The target was a STAS domain-containing protein from Nocardia: MQGPRRKGLDGMGQQWSGFEIATEARDTAVVVTAAGEVDMVTAVRLREALDAAQRTSGIPTVLDLSRIDFFDSSGLEVLVDLHHRARLRVVASAAVRRPLGVTGLDRVLDVYDDLAAALAG

The starting binder was a nanobody, numbered sequentially along its chain: EVQLVESGGGVVQPGGSLRLSCVASRINFSATFMAWYRQTPGNQRDWLATITTYSRAVYADSVKGRFTVSRDNAKNTVYLQMNSLRPEDTALYYCRDAFNDYWGQGTLVTVSS

A model of the two together, with the target as the first chain:
Amino acid sequence: MQGPRRKGLDGMGQQWSGFEIATEARDTAVVVTAAGEVDMVTAVRLREALDAAQRTSGIPTVLDLSRIDFFDSSGLEVLVDLHHRARLRVVASAAVRRPLGVTGLDRVLDVYDDLAAALAG
Amino acid sequence: EVQLVESGGGVVQPGGSLRLSCVASRINFSATFMAWYRQTPGNQRDWLATITTYSRAVYADSVKGRFTVSRDNAKNTVYLQMNSLRPEDTALYYCRDAFNDYWGQGTLVTVSS
């Protein structure tokens, strides 16, 4: 369950970005893995990947945020919006768990400590 | 300095309704999540609901379907519409700026038959 590691530049051609995102379809889930920082700019890419993953009918989407170093309100908006649409399982780093906890979202989202747990569902 | 002022509390019979308001000042209200909590004597504050900057809401199971949170960014105000109130809803109700850990002073709701 290896997502891509950090890249210095990510197809944007103009700015160095530490944000990486990859999607892998598996037999029982679509796994979206992100690393680096989720902010107002990169949350757009996170939303696009999750929208695409959730169009795969019949299987859950697992969002692996275990390698996210920073996660702000823009990222939380993505999770809330997608939570209302369909089931989303989230693997969370400490940097993600903190904003989930202070907003109460950890009590309504399906949050897991590691990818294996999220896949077993 | 930041101020959050709750109002709208009072005494109501079971099955009744109340609408609480929380007016915020000196915060970037439209850029933060707002939350409602309640507290009974001798207990910790219980989370009830959070509303995002785009007015998407999540609720604790104990109030889902009965309470509705909303916001008016032009008035720097978050609301809690409480319907089908029960005696166990009796508490001091607080609003909170979730990201900056600012709290109001609370407004008392008493549900008494």

Every structure and binding effect described here was computed rather than measured.

## Design 1: position 52

The first replacement was Thr52 to Tyr, in CDR2. The threonine had hydrogen-bonded to target Glu77 and rested against target Val80. In simulations, the variant was predicted to bind far less favorably than the running best, here the starting nanobody. No reliable pose emerged, perhaps because the ring was too bulky to fit against the target helix.

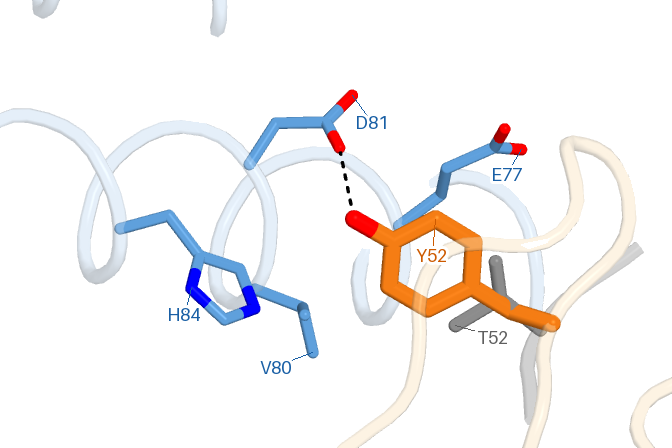
Thr52 to Tyr, with the old side chain gray, the new one orange, and target Glu77, Val80, Asp81 and His84 blue. Throughout, dashed lines are the polar contacts of just the one model drawn; the description keeps to bonds found in a majority of the models.

## Design 2: position 50

Thr50 to Tyr changed a CDR2 residue that touched target Thr103 and hydrogen-bonded to its backbone. Against the running best, it was predicted to lose heavily on binding. The binder could not be placed with confidence, and both crowding and the missing threonine bond were plausible causes.

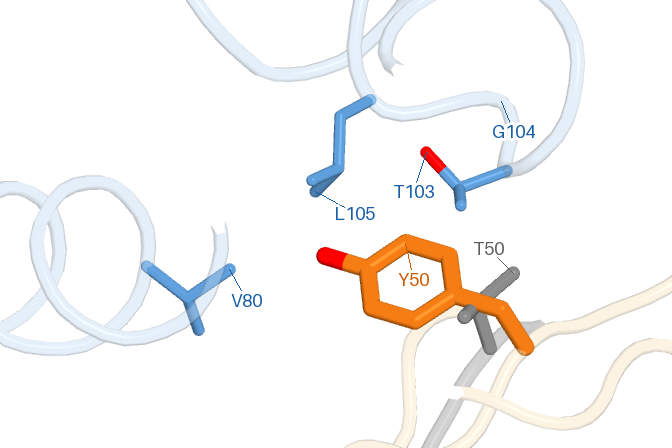
Thr50 to Tyr, near target Val80, Thr103, Gly104 and Leu105.

## Design 3: position 57

Ala57 to Leu altered a CDR2 residue whose backbone hydrogen-bonded to target His84. The computed effect on binding was negligible, so alanine stayed. Leucine kept the bond, and binder Val58 gained contact with target His83. A residue working through its backbone probably depended little on its side chain.

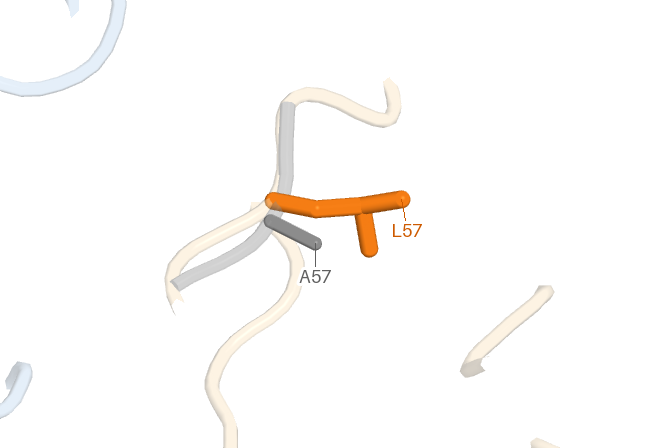
Ala57 to Leu, with no target residue close enough to draw.

## Design 4: positions 33, 58 and 99

Phe33 to His, Val58 to Phe and Phe99 to Tyr changed all three CDRs. Both phenylalanines had touched target Ser73, Leu76 and Thr103, with Phe33 also reaching Glu77, while the valine met target Val80, Leu105 and Val108. The predicted binding outcome, relative to the running best, was a large loss. The pose was uncertain, and no single replacement could be blamed.

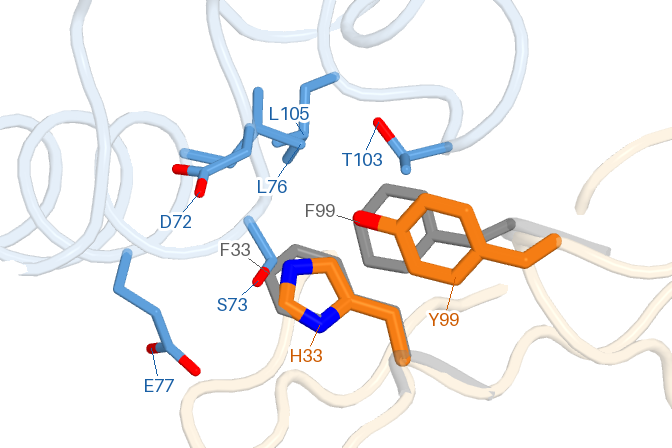
Phe99 to Tyr and Phe33 to His, overlaid on the earlier pose near target Ser73, Leu76, Glu77 and Thr103.

## Design 5: position 98

Ala98 to Ile enlarged a CDR3 side chain lying against target Thr103. The variant was predicted to bind more favorably than the running best and took its place. Isoleucine reached target Val102 as well as Thr103, although binder Phe99 lost its contact with the latter. The larger branched group probably covered nonpolar surface that alanine had left open.

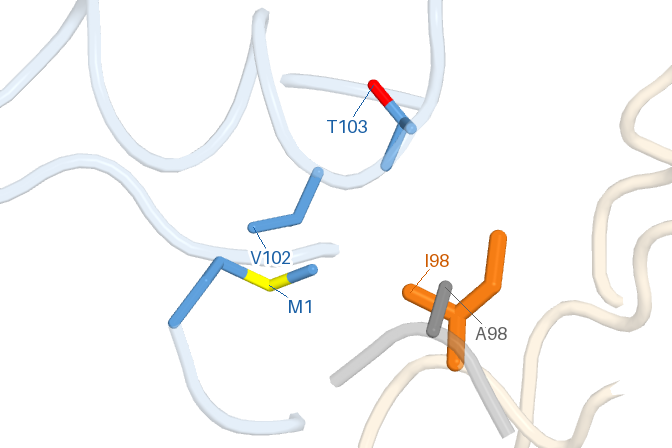
Ala98 to Ile, near target Met1, Val102 and Thr103.

## Design 6: positions 54, 56 and 99

Tyr54 to Phe, Arg56 to Tyr and Phe99 to Met came together. In the running best, Tyr54 touched target Glu77 and bonded to it through the binder backbone. Arg56 formed a salt bridge with target Asp81 and touched His84, while Phe99 now met target Met1, Gly3 and Ser73. The trio was predicted to lose badly on binding. With no dependable pose, the cause remained open.

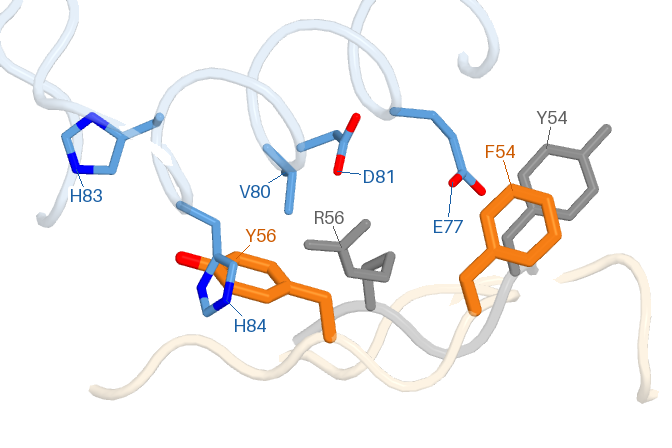
Arg56 to Tyr and Tyr54 to Phe, near target Glu77, Val80, Asp81 and His84.

## Design 7: position 33

Phe33 to Arg exchanged the CDR1 ring that lay across target Ser73, Leu76, Glu77 and Thr103. The computed effect on binding was strongly unfavorable. No trustworthy pose resulted. Despite the nearby glutamate, a flexible, charged side chain probably substituted poorly for a flat hydrophobic one.

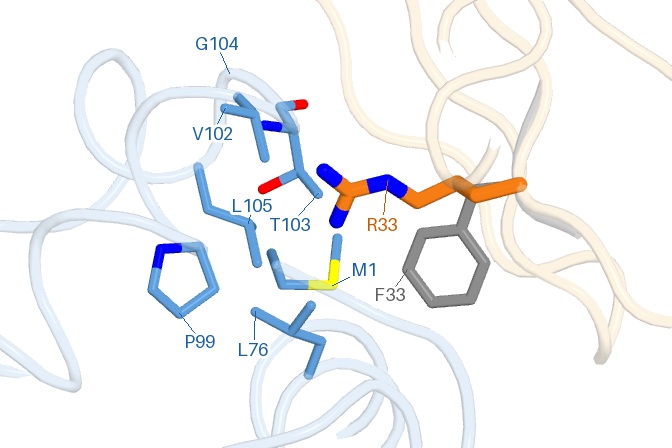
Phe33 to Arg, overlaid on the earlier pose near target Leu76, Val102, Thr103 and Leu105.

## Design 8: positions 54, 59 and 99

This design combined Tyr54 to Ile, Tyr59 to Leu and Phe99 to Tyr. Tyr54 had engaged target Glu77, Tyr59 had grazed target Val108, and Phe99 had met target Met1, Gly3 and Ser73. Relative to the running best, the expected binding outcome was a steep loss. Ile54 still touched the glutamate but lacked the backbone bond, Leu59 remained marginal, and Tyr99 kept only the serine contact. Their separate contributions were unresolved.

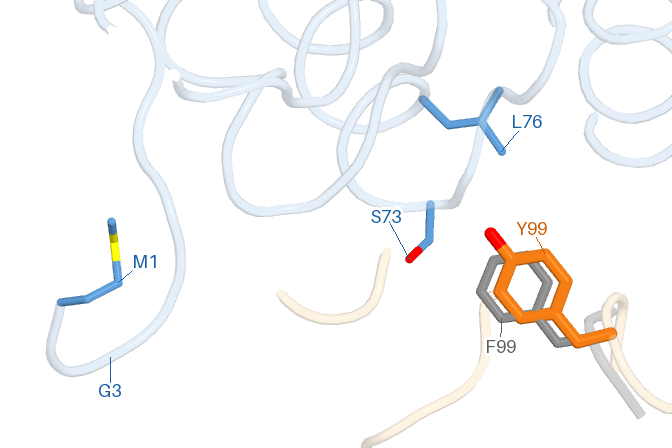
Phe99 to Tyr, near target Met1, Gly3, Ser73 and Leu76.

## Design 9: position 58

Val58 to Tyr changed the CDR2 residue seated among target Val80, Leu105 and Val108. From simulations, the variant was expected to bind much less favorably than the running best. Its placement was unreliable. This hydrophobic patch probably had too little room for a large ring with a polar tip.

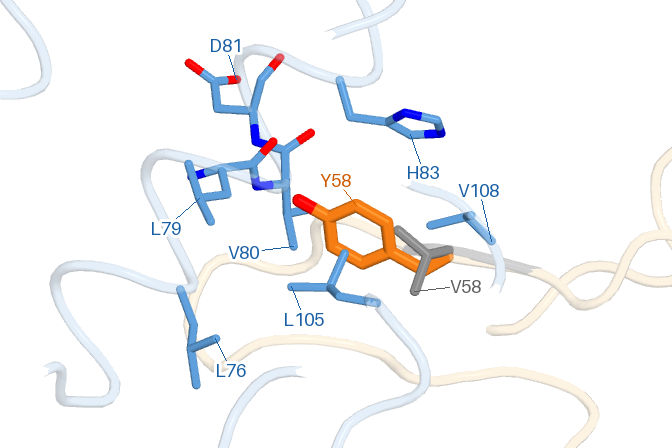
Val58 to Tyr, overlaid on the earlier pose near target Val80, His83, Leu105 and Val108.

## Design 10: position 54

Tyr54 to His altered the CDR2 residue that met target Glu77 through packing and a backbone hydrogen bond. It was predicted to tie with the running best on binding and was not kept. Histidine touched the glutamate without that bond, suggesting that neither the bond nor the tyrosine was essential.

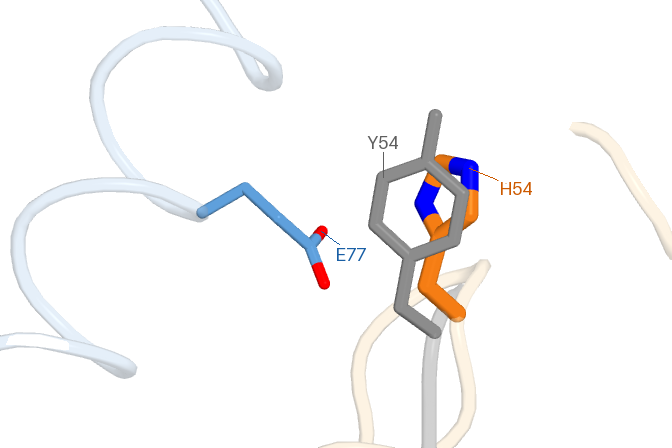
Tyr54 to His, beside target Glu77.

## Design 11: positions 33, 54 and 59

Next came Phe33 to Val, Tyr54 to Asn and Tyr59 to Asp. The phenylalanine had covered target Ser73, Leu76, Glu77 and Thr103, while the tyrosines met target Glu77 and, faintly, Val108. The computed effect on binding was very unfavorable. All three new residues merely brushed the target, and binder Thr52 lost its bond to target Glu77. New contacts, including a bond from binder Tyr37 to the backbone of target Val102, apparently did not compensate.

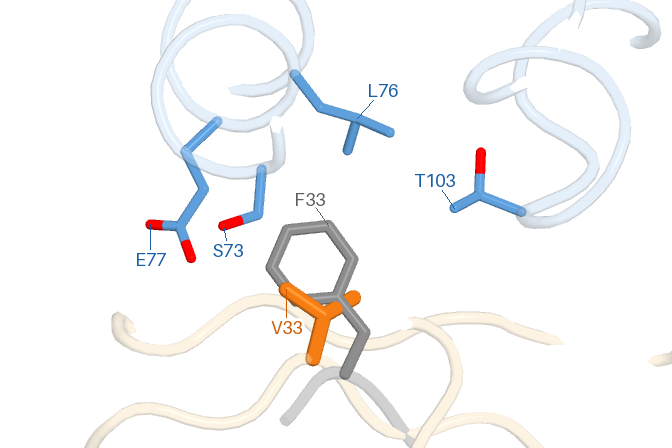
Phe33 to Val, near target Ser73, Leu76, Glu77 and Thr103.

## Design 12: position 54

Tyr54 to Asn was then made alone, again removing the ring beside target Glu77. The predicted binding outcome was a wash, leaving the running best unchanged. Asparagine hydrogen-bonded to the glutamate, so the loss in design 11 probably arose from the other replacements or from the combination.

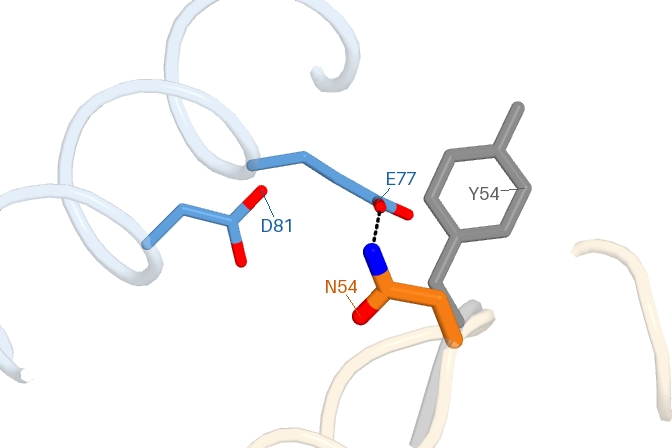
Tyr54 to Asn, near target Glu77 and Asp81.

## Design 13: position 56

Arg56 to Leu replaced the CDR2 residue that paired with target Asp81 and touched His84. In simulations, the variant was predicted to bind more favorably than the running best, and it was carried forward with Ile98 still in place. Leucine lay against target Val80, Asp81 and His84. Nonpolar packing along the helix may have outweighed the salt bridge, since charge pairs often contribute little when water competes for them.

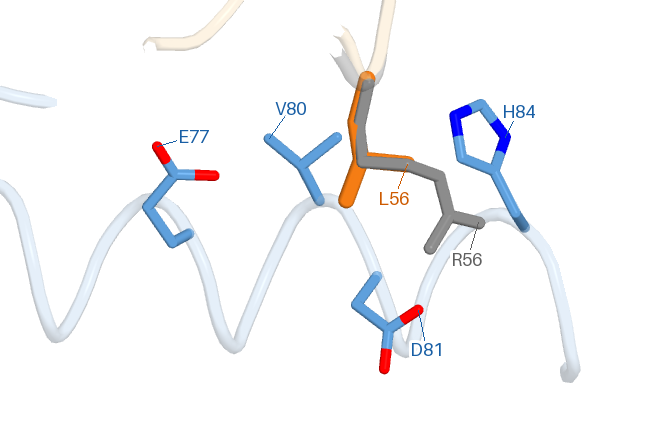
Arg56 to Leu, near target Glu77, Val80, Asp81 and His84.

## Design 14: position 99

Phe99 to Tyr added a hydroxyl to the CDR3 ring, which by now rested on target Ser73 and Leu76. Against the running best, it was predicted to lose on binding. Tyrosine held no lasting contact with the target, perhaps because its hydroxyl was costly to bury there.

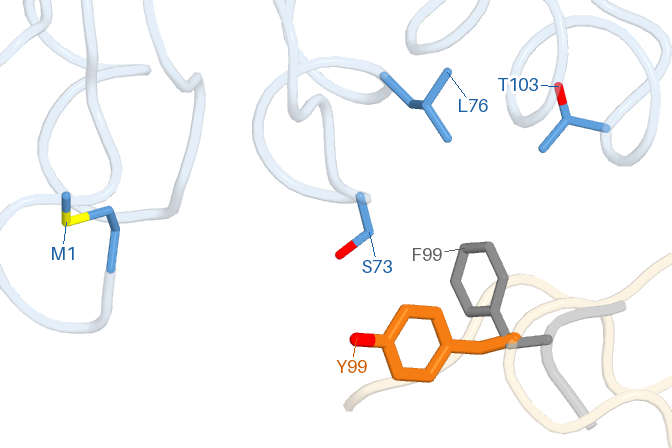
Phe99 to Tyr, near target Met1, Ser73, Leu76 and Thr103.

## Design 15: position 96

Arg96 to Glu reversed a charge in CDR3. The arginine had originally bonded to the backbone of target Val102 but now only grazed that residue. The computed effect on binding was unfavorable. Glutamate made no persistent target contact, though so small a contact change did not explain the result.

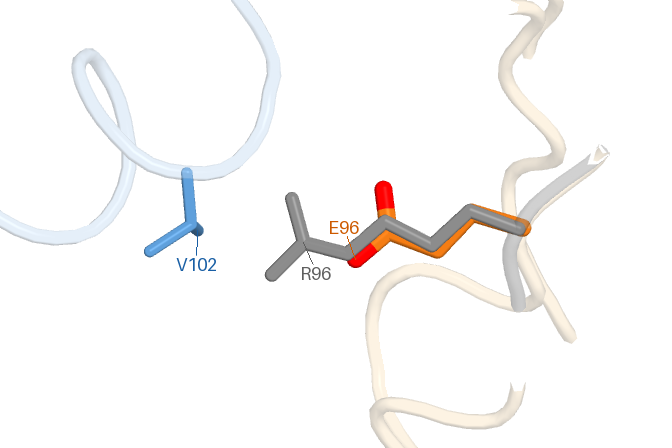
Arg96 to Glu, near target Val102.

## Design 16: positions 32, 52 and 54

Thr32 to Ser, Thr52 to Pro and Tyr54 to Arg were made together. Thr32, in CDR1, had no stable target contact. The other two had hydrogen-bonded to target Glu77, and Thr52 also touched target Val80. The predicted binding outcome was a gain over the running best, and all three were kept.

Ser32 stayed out of contact, Pro52 rested on target Val80, and Arg54 retained the backbone bond. Binder Ser55 newly bonded to target Glu77 through both backbone and side chain, and touched Val80. Meanwhile, binder Leu56 lost target Val80 and Asp81, and binder Phe33 lost target Thr103. A reshaped CDR2 may have held the glutamate better, but no single replacement could be credited.

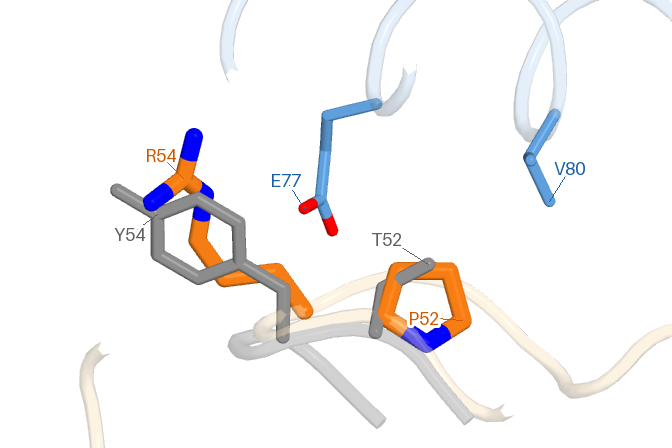
Thr52 to Pro and Tyr54 to Arg, near target Glu77 and Val80.

## What the predictions favored

Design 16 was the overall best, with far better predicted binding than the start. It carried Thr32 to Ser, Thr52 to Pro, Tyr54 to Arg, Arg56 to Leu and Ala98 to Ile, and its interface was modelled with confidence.

Its sequence was: EVQLVESGGGVVQPGGSLRLSCVASRINFSASFMAWYRQTPGNQRDWLATIPTRSLAVYADSVKGRFTVSRDNAKNTVYLQMNSLRPEDTALYYCRDIFNDYWGQGTLVTVSS

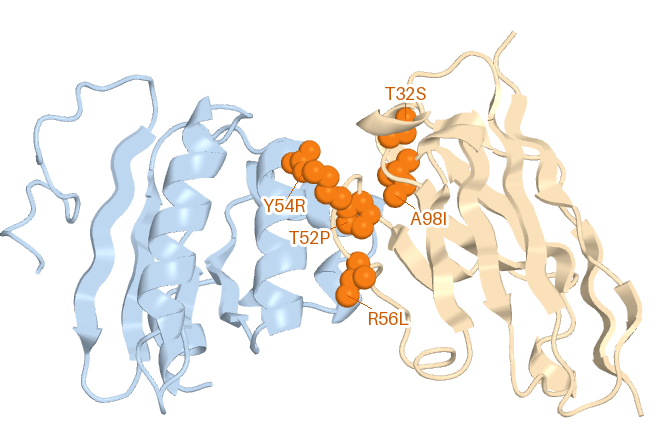
The whole final complex, with the target pale blue, the binder pale orange and the side chains that differ from the start as orange spheres.

The predictions favored a binder that surrounded target Glu77 with hydrogen bonds, here from Thr53, Arg54 and Ser55, and met target His84 with the backbone of positions 56 and 57. Much of this relied on main-chain atoms, which probably explained why positions 54 and 57 tolerated other side chains. Binder Trp47 and Thr50 added bonds to the backbone of target Thr103.

Around these polar anchors, the predictions favored nonpolar side chains of suitable size: phenylalanines at 33 and 99 against target Leu76, valine at 58 against target Leu105 and Val108, leucine at 56 against target His84, and isoleucine at 98 against target Val102 and Thr103. They disfavored tyrosine in place of the compact residues at 50, 52 and 58, arginine at 33, a hydroxyl on the ring at 99, and glutamate at 96.